Nanobody variants against an Erythrobacteraceae J domain-containing protein

The surface covered by the binder was a patch of helices and adjoining loops, with both nonpolar and charged side chains, on a J domain-containing protein from Erythrobacteraceae. The target sequence may represent only one domain of that protein, and the binder was a 126-residue nanobody (VHH). All structures and effects described here came from a prediction model and may not reflect real binding.

Target sequence: MGRWPWEPAMSTREQALFRARRLLGVEARASRAEIIAAHRRLVAMVHPDKGGTNSQVHEANSARDLLLAELPAGVE

Starting nanobody: QVQLVESGGGLVQAGGSLRLSCAASGRTESIRMMGWFRQAQGKEREFVATILLALGVTYYTNSVKGRFTISRDDATNTVYLQMNSLKPEDTAIYYCAAMIRLRGPSPRDPDGYDYWGQGTQVTVSS

Here is the predicted structure of the unmutated complex.
């Protein structure tokens, strides 16, 4: 499982967005710049040289891509 | 605010096992890493083990690899340190610590941790 018990029930899409935000440690209104910076910090922690795996890096990349794709047009 | 409460310390003979627990309460959703540090009498606090909660990535100091295992129970906001094959040099006060913001690539630095427990004594006798 790996989730804290306070996580609310949501639709499948809302669940994916919520998990991606929790993974990167960003708020729902996070800007493009904030998402990119949070992704860089997470990847630095999970790099294979630091004890992570390529799968964990791919999971971090997927979260970034999902959140960037959800941004409204014109959000910096 | 986050509060951390350790338990499970005690006296054990060399070769024995103990399991430490750290229960988190308060704004636990903000916690990014939880881990353990220890401080032996007359020494500086040193890193033992930590876990990145979102991905389950674990980090250990070299002297405990293969003997200690950090794990988590998300249902109870609790992190555990299973300590096997204990040695007298493992004797220390063990502190639970929580990090709410990732700080660079080094989860081993105590200065990166925002909240700390009171500590629990582990004593390993010969």
């Amino acid at each position: 499982m790996g989730r804290w018990p306070w996580e609310p029930a949501m639709s499948t899409r809302e669940q994916a967005l919520f998990r991606a935000r929790r993974l990167l440690g960003v708020e729902a209104r996070a800007s493009r710049a904030e998402i990119i910076a949070a992704h860089r910090r997470l990847v630095a922690m999970v790099h294979p040289d630091k004890g992570g795996t390529n799968s964990q890096v791919h999971e971090a990349n997927s979260a970034r891509d999902l959140l960037l794709a959800e941004l409204p047009a014109g959000v910096e | 605010q986050v509060q951390l409460v350790e338990s499970g310390g005690g006296l054990v003979q060399a070769g024995g096992s103990l399991r430490l627990s750290c229960a988190a309460s308060g704004r636990t959703e903000s916690i990014r890493m939880m881990g353990w540090f220890r401080q032996a009498q007359g020494k500086e606090r040193e890193f033992v083990a930590t876990i990145l909660l979102a991905l389950g990535v674990t980090y250990y100091t070299n002297s405990v690899k293969g003997r200690f295992t950090i794990s988590r129970d998300d249902a109870t906001n609790t992190v555990y340190l299973q300590m096997n094959s204990l040695k007298p040099e493992d004797t220390a006060i063990y502190y639970c610590a929580a990090m709410i913001r990732l700080r660079g690539p080094s989860p081993r630095d105590p200065d990166g941790y925002d909240y700390w427990g009171q500590g629990t004594q582990v004593t390993v006798s010969s």

Residues were numbered sequentially along each chain, without an antibody numbering scheme. Mutations were always in the binder, and each variant was built on and compared with the reference, the best design up to that point.

Y59R replaced a CDR2 tyrosine that had no assignable contacts, because the starting design could not be placed reliably on the target. Carrying Y59R, the binder was predicted to interact more weakly than the reference. Its placement was also uncertain, so no contact explained the loss, and the tyrosine stayed.

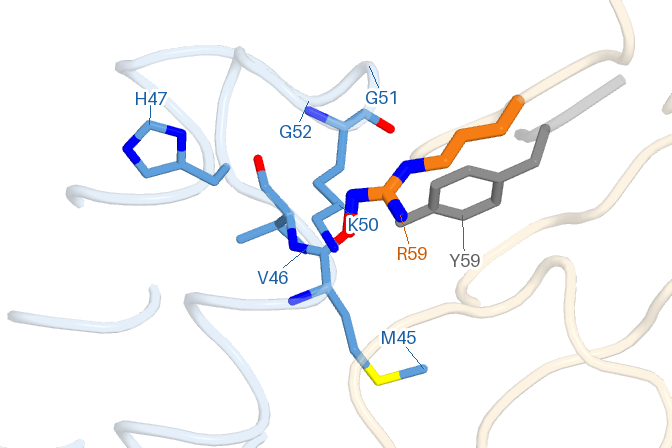
Y59R with target residues including Met45, Val46 and Lys50; in the close-ups the old side chain is gray, the new one orange and the target's residues blue. Dashes in these pictures mark polar contacts in a single prediction; a bond that most other predictions lack is treated as absent in the text.

R32Y changed a CDR1 arginine whose partners were likewise unknown. For this variant, the modelled interface bound about the same. Exchanging a positive charge for an aromatic ring did not settle the pose, and the mutation was not kept.

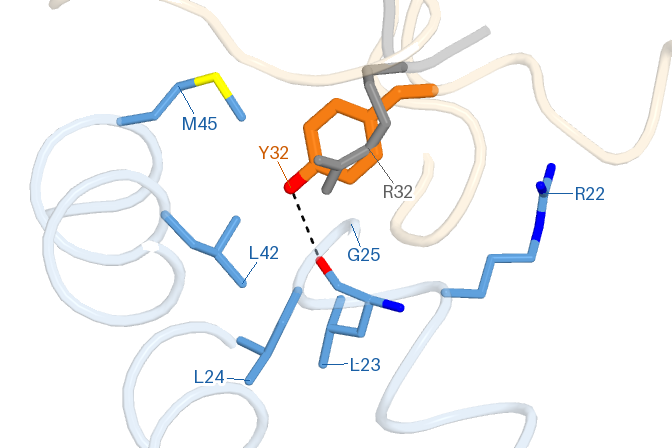
R32Y with target residues including Leu23, Leu24 and Gly25.

E29D/L102M shortened an acidic side chain in CDR1 and exchanged a CDR3 leucine for methionine, again without known contacts. In this variant, predicted recognition of the target was poorer. With no dependable pose, the loss could not be traced to either conservative change, and both were dropped.

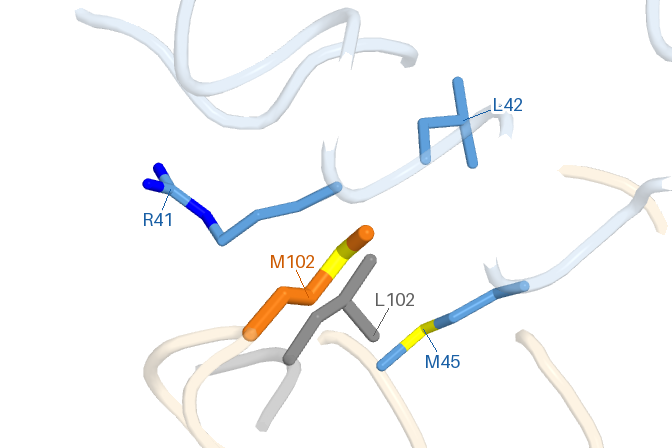
L102M with target residues Arg41, Leu42 and Met45.

L102I/G104N altered the branching of the same leucine and gave a nearby CDR3 glycine a polar side chain, both at positions still unplaced on the target. With these mutations, the reference was expected to be roughly matched as a binder. The pose remained unresolved, and the starting design remained the reference.

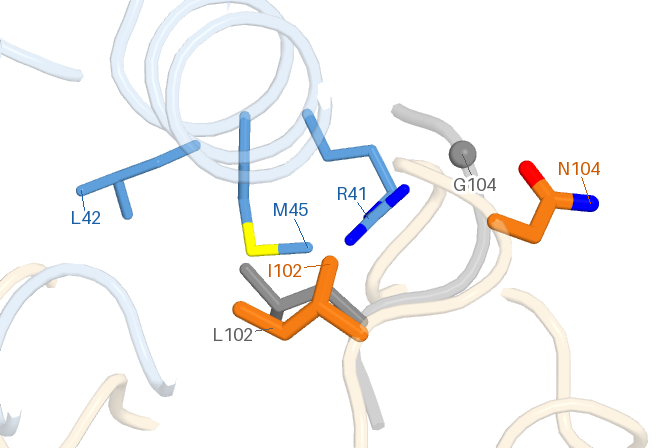
L102I/G104N with target residues Arg41, Leu42 and Met45.

R32M/A54V removed the CDR1 charge and enlarged a CDR2 alanine, neither of which had defined partners. Computed against the reference, the outcome was positive for binding, and the variant became the new reference. A credible pose emerged, with binder Met32 against target Leu24 and Gly25, and binder Val54 against target Arg19, Arg22 and Leu23. Nonpolar side chains of modest size plausibly suited this leucine-bearing helix end. Losing the charge was probably not the whole story, since tyrosine at 32 had not helped, but the two mutations were not tested apart.

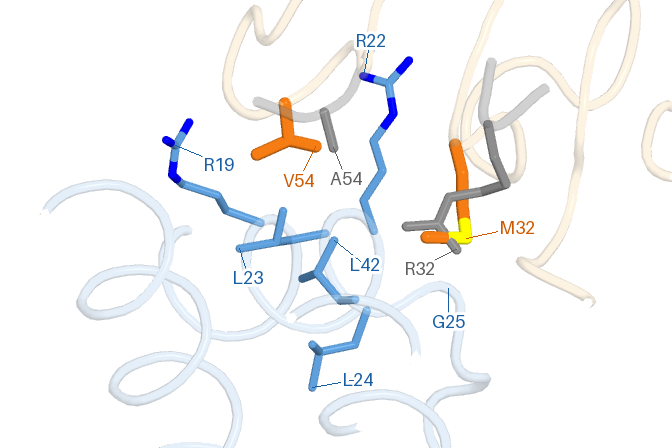
R32M/A54V with target residues including Arg19, Arg22, Leu23, Leu24 and Gly25.

T28M/Y59W changed binder Thr28, which grazed target Arg22, and binder Tyr59, which lay against target Met45 and hydrogen-bonded to its backbone. With the pair in place, the modelled complex stayed about as strong as before. Binder Met28 and Asn77 both reached target Trp6, while binder Trp59 kept the Met45 packing without the hydrogen bond. Gains and losses may have cancelled, and the reference was unchanged.

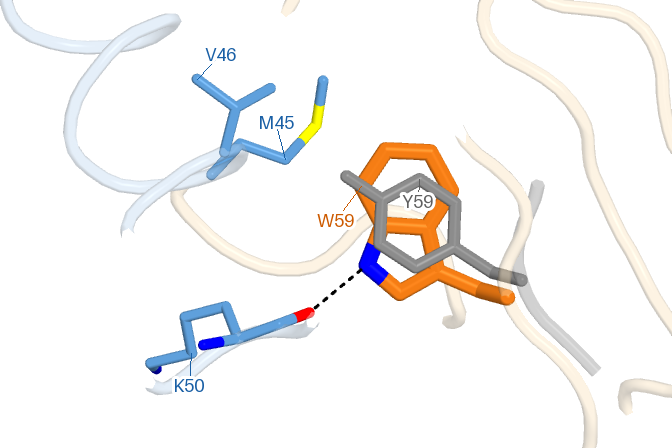
Y59W with target residues Met45, Val46 and Lys50.

D109R reversed the charge of a CDR3 aspartate that had no steady contact with the target. Carrying D109R, the binder formed a weaker predicted interaction than the reference and lost its well-defined pose. Direct contacts did not account for this. Extra positive charge may have been unwelcome near an arginine-rich target, or the aspartate may have supported the loop's shape. Asp109 was retained.

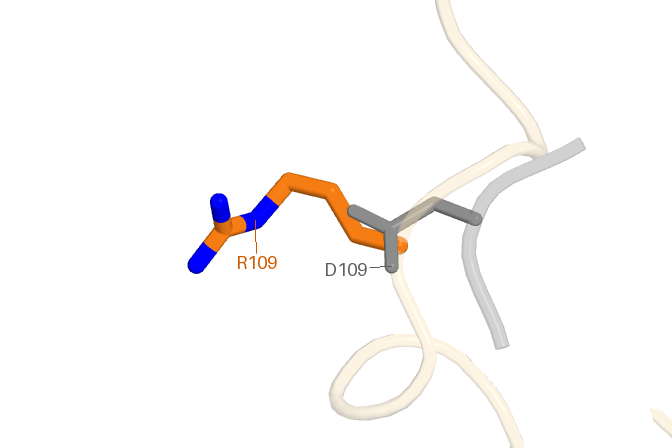
D109R, with no target residue close enough to be drawn.

M32Y/P105Y replaced binder Met32, which rested on target Leu24 and Gly25, and binder Pro105, which only brushed target Ala44 and Met45. For this variant, the interface was predicted to bind worse. No reliable pose remained. A rigid ring may have fitted less well than flexible methionine, or losing the proline may have loosened CDR3. Neither mutation was kept.

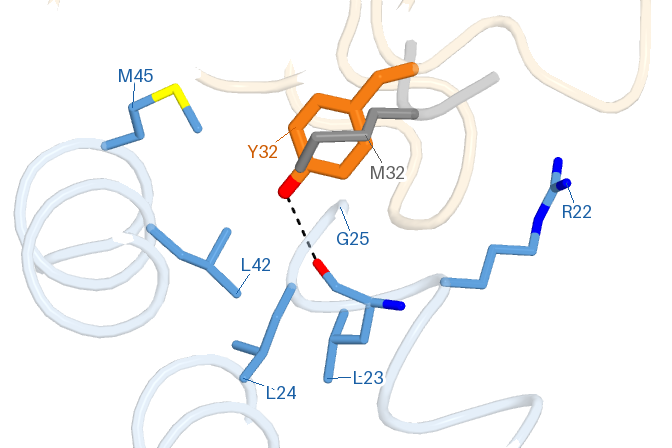
M32Y with target residues including Leu23, Leu24 and Gly25.

I31N/L53Y/Y59I/R103K touched all three CDRs. Binder Ile31 had made a backbone hydrogen bond to target Arg22, while binder Leu53 and Arg103 had slight contact with target Arg22 and Arg41, respectively. Binder Tyr59 had held target Met45. In this variant, computed recognition was poorer, and the set was discarded. The pose became uncertain. Isoleucine could not supply tyrosine's ring or hydroxyl, which was one possible cause among the simultaneous changes.

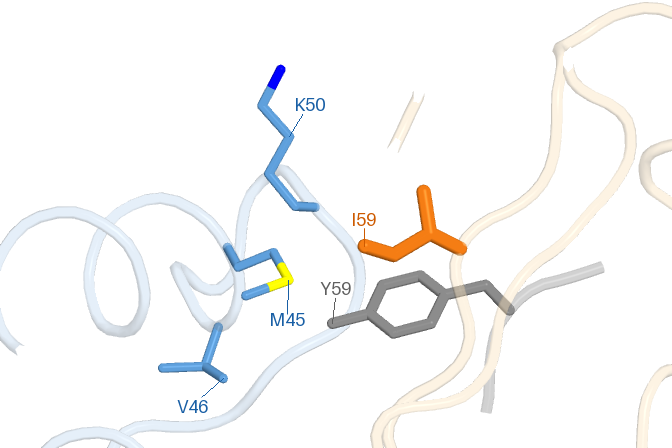
Y59I with target residues Met45, Val46 and Lys50.

R101D reversed a CDR3 charge that sat close to the like charge of target Arg41. If R101D went ahead, the reference was expected to be by far the better binder, so Arg101 stayed. The variant could not be placed with confidence. The apparent repulsion did not explain this result, which suggested that the arginine served some other purpose that a short acidic side chain could not.

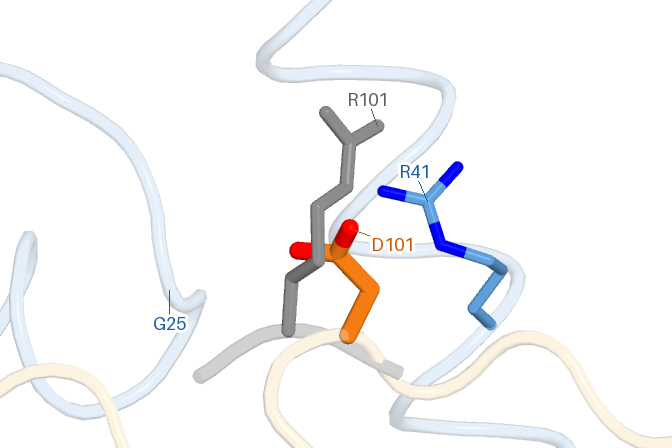
R101D with target residues Gly25 and Arg41.

M33L/M34R/R103K/G104D changed adjacent pairs in CDR1 and CDR3. Binder Met33 had packed against target Met45, binder Arg103 had skimmed target Arg41, and binder Met34 and Gly104 had no steady partners. The computed outcome was positive for binding, and all four mutations entered the reference. Binder Asp104 formed salt bridges with target Arg40 and Arg41, while Leu33, Arg34 and Lys103 behaved much like their predecessors. The pose shifted, separating binder Ile31 and Val54 from target Arg22, and binder Leu55 from target Glu59. A carboxylate facing two arginines was the likeliest source of the gain, though no variant isolated it.

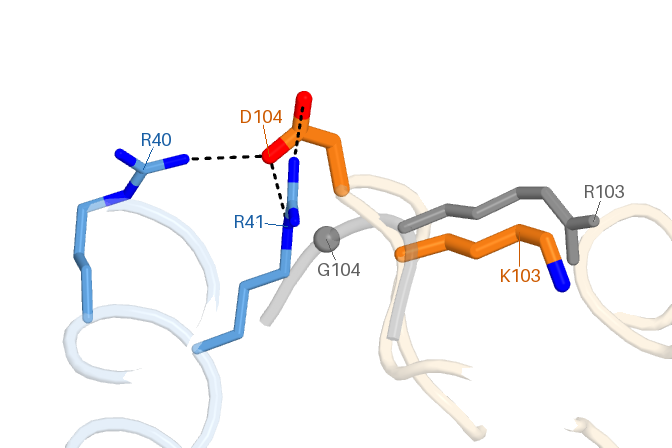
G104D and R103K with target residues Arg40 and Arg41, the old binder laid onto the new pose.

V54S/L55Y/V57F/P107T altered binder Val54 and Leu55, both on target Leu23, with Leu55 also against target Gln56. Binder Val57 had lightly touched target Val46, Lys50, Gly51 and Gln56, and binder Pro107 had rested on target Met45. Owing to these mutations, the modelled complex weakened greatly, and they were rejected. No trustworthy pose survived. Small polar residues at 54 and 107 may have given up nonpolar packing while two new rings crowded CDR2, but the effects could not be separated.

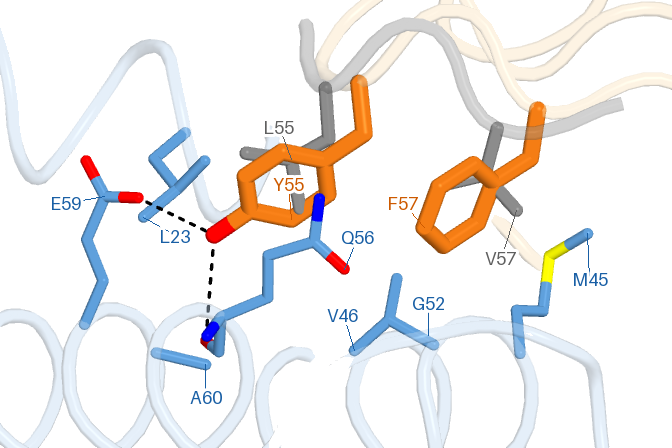
L55Y and V57F with target residues including Leu23, Val46, Gln56 and Glu59.

V57N changed only the valine that sat loosely beside target Val46, Lys50, Gly51 and Gln56. Carrying V57N, the binder was predicted to interact far more strongly than the reference, which it replaced. Binder Asn57 hydrogen-bonded to target Gln56, and binder Leu52 gained packing against target Leu42. An amide of similar size to valine probably suited this polar edge, turning glancing contacts into a directional bond and perhaps seating CDR2 more closely.

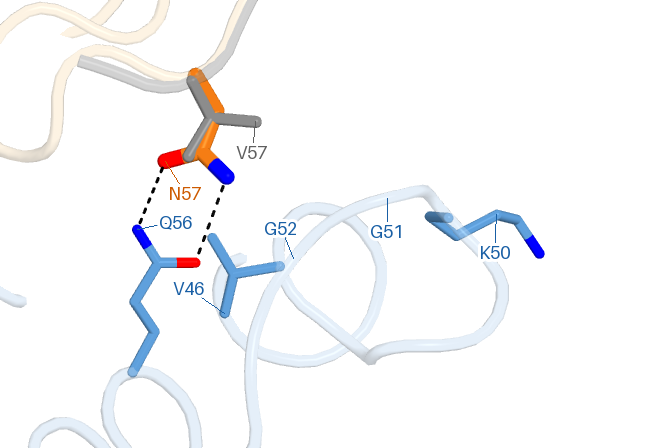
V57N with target residues Val46, Lys50, Gly51, Gly52 and Gln56.

P107Y put an aromatic side chain in place of the CDR3 proline lying on target Met45. For this variant, the predicted interface bound essentially no differently. Binder Tyr107 also packed against Met45, but binder Leu52 lost its contact there. The larger residue seemed to redistribute the packing without improving it, and Pro107 was kept.

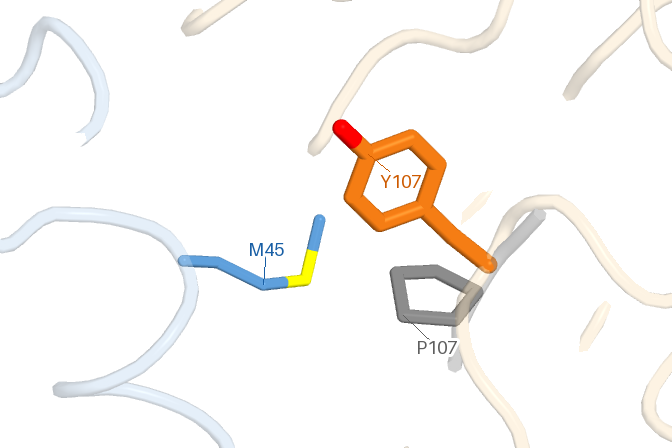
P107Y with target residue Met45.

E29L/M32Q/D104P/G112Q replaced binder Glu29, marginally in contact with target Arg22, and binder Met32, on target Leu24 and Gly25. It also replaced binder Asp104, paired with target Arg40 and Arg41, and binder Gly112, which had no steady partner. In this variant, modelled recognition was poorer, so the reference stood. Binder Leu29 and Gln112 made no lasting contact, Gln32 only grazed target residues 23 to 25, and Pro104 lay against target Arg41 with no salt bridges. Binder Leu52 also left target Met45, and binder Leu102 lost its backbone hydrogen bond to target Arg41. Losing both charge pairing and nonpolar packing probably contributed.

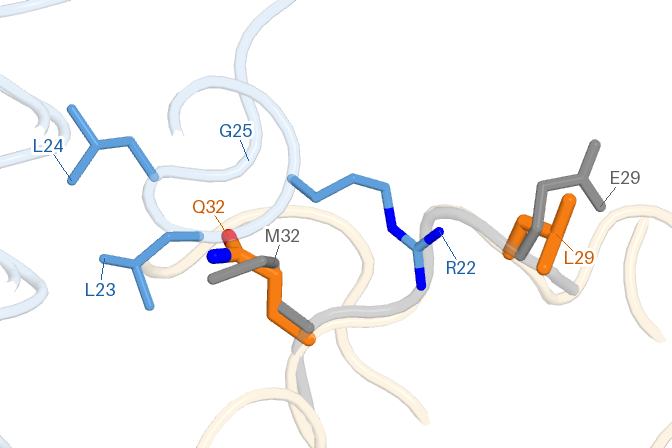
M32Q and E29L with target residues Arg22, Leu23, Leu24 and Gly25.

L55F enlarged the CDR2 leucine that packed against target Leu23 and Gln56. With L55F, the reference was expected to be about equalled as a binder. Binder Phe55 kept both partners and also reached target Leu42, Val46 and Glu59. The wider contact brought no evident benefit, perhaps because leucine already covered the useful surface, and the mutation was not adopted.

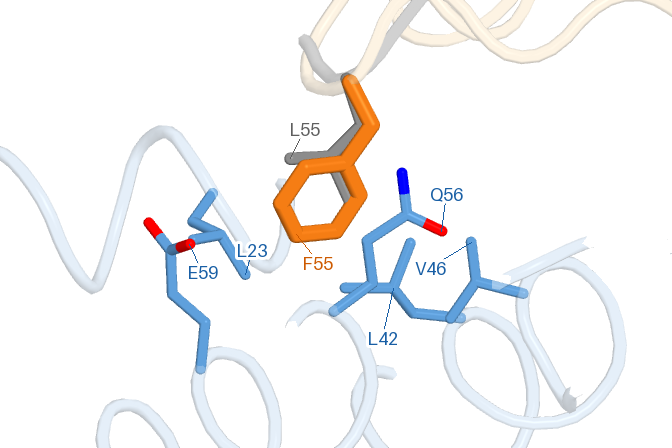
L55F with target residues Leu23, Leu42, Val46, Gln56 and Glu59.

The best design overall carried R32M/M33L/M34R/A54V/V57N/R103K/G104D. It had a confidently modelled interface and was predicted to bind far better than the starting nanobody.

Final nanobody: QVQLVESGGGLVQAGGSLRLSCAASGRTESIMLRGWFRQAQGKEREFVATILLVLGNTYYTNSVKGRFTISRDDATNTVYLQMNSLKPEDTAIYYCAAMIRLKDPSPRDPDGYDYWGQGTQVTVSS

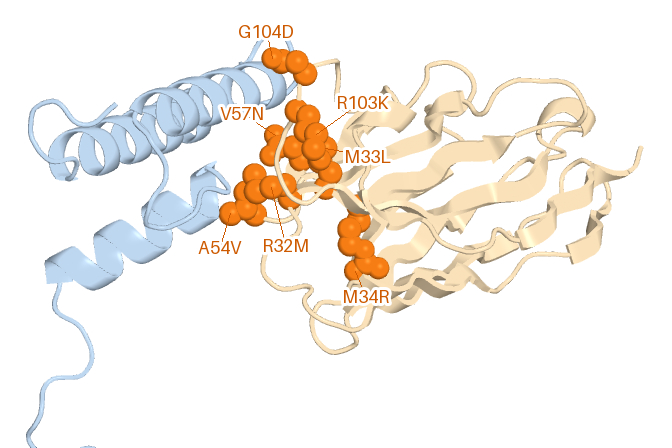
The whole final complex, with the target pale blue, the binder pale orange and the side chains that differ from the start as orange spheres.

The predictions favored a nonpolar center with matched polar groups around it. Target Met45 was surrounded by binder Leu33, Leu52, Tyr59, Leu102 and Pro107, with Tyr59 also bonding to its backbone and Leu52 and Leu102 covering target Leu42. Target Leu23, Leu24 and Gly25 were met by medium-sized nonpolar side chains at binder positions 32, 54 and 55. At the edges, the model favored an amide at binder position 57 for target Gln56, an acid at 104 for target Arg40 and Arg41, and the backbone hydrogen bond from Leu102 to target Arg41. It also favored arginine at 101, which in the final complex formed a salt bridge with target Glu27, a possible reason for its importance.

The predictions argued against reversing the charge at binder positions 101 or 109 and against arginine at 59. More tentatively, since these came in combinations, they disfavored polar replacements at 32 and 54 and loss of the acid at 104. Larger aromatic residues at 55 or 107 were tolerated on their own but offered no predicted advantage.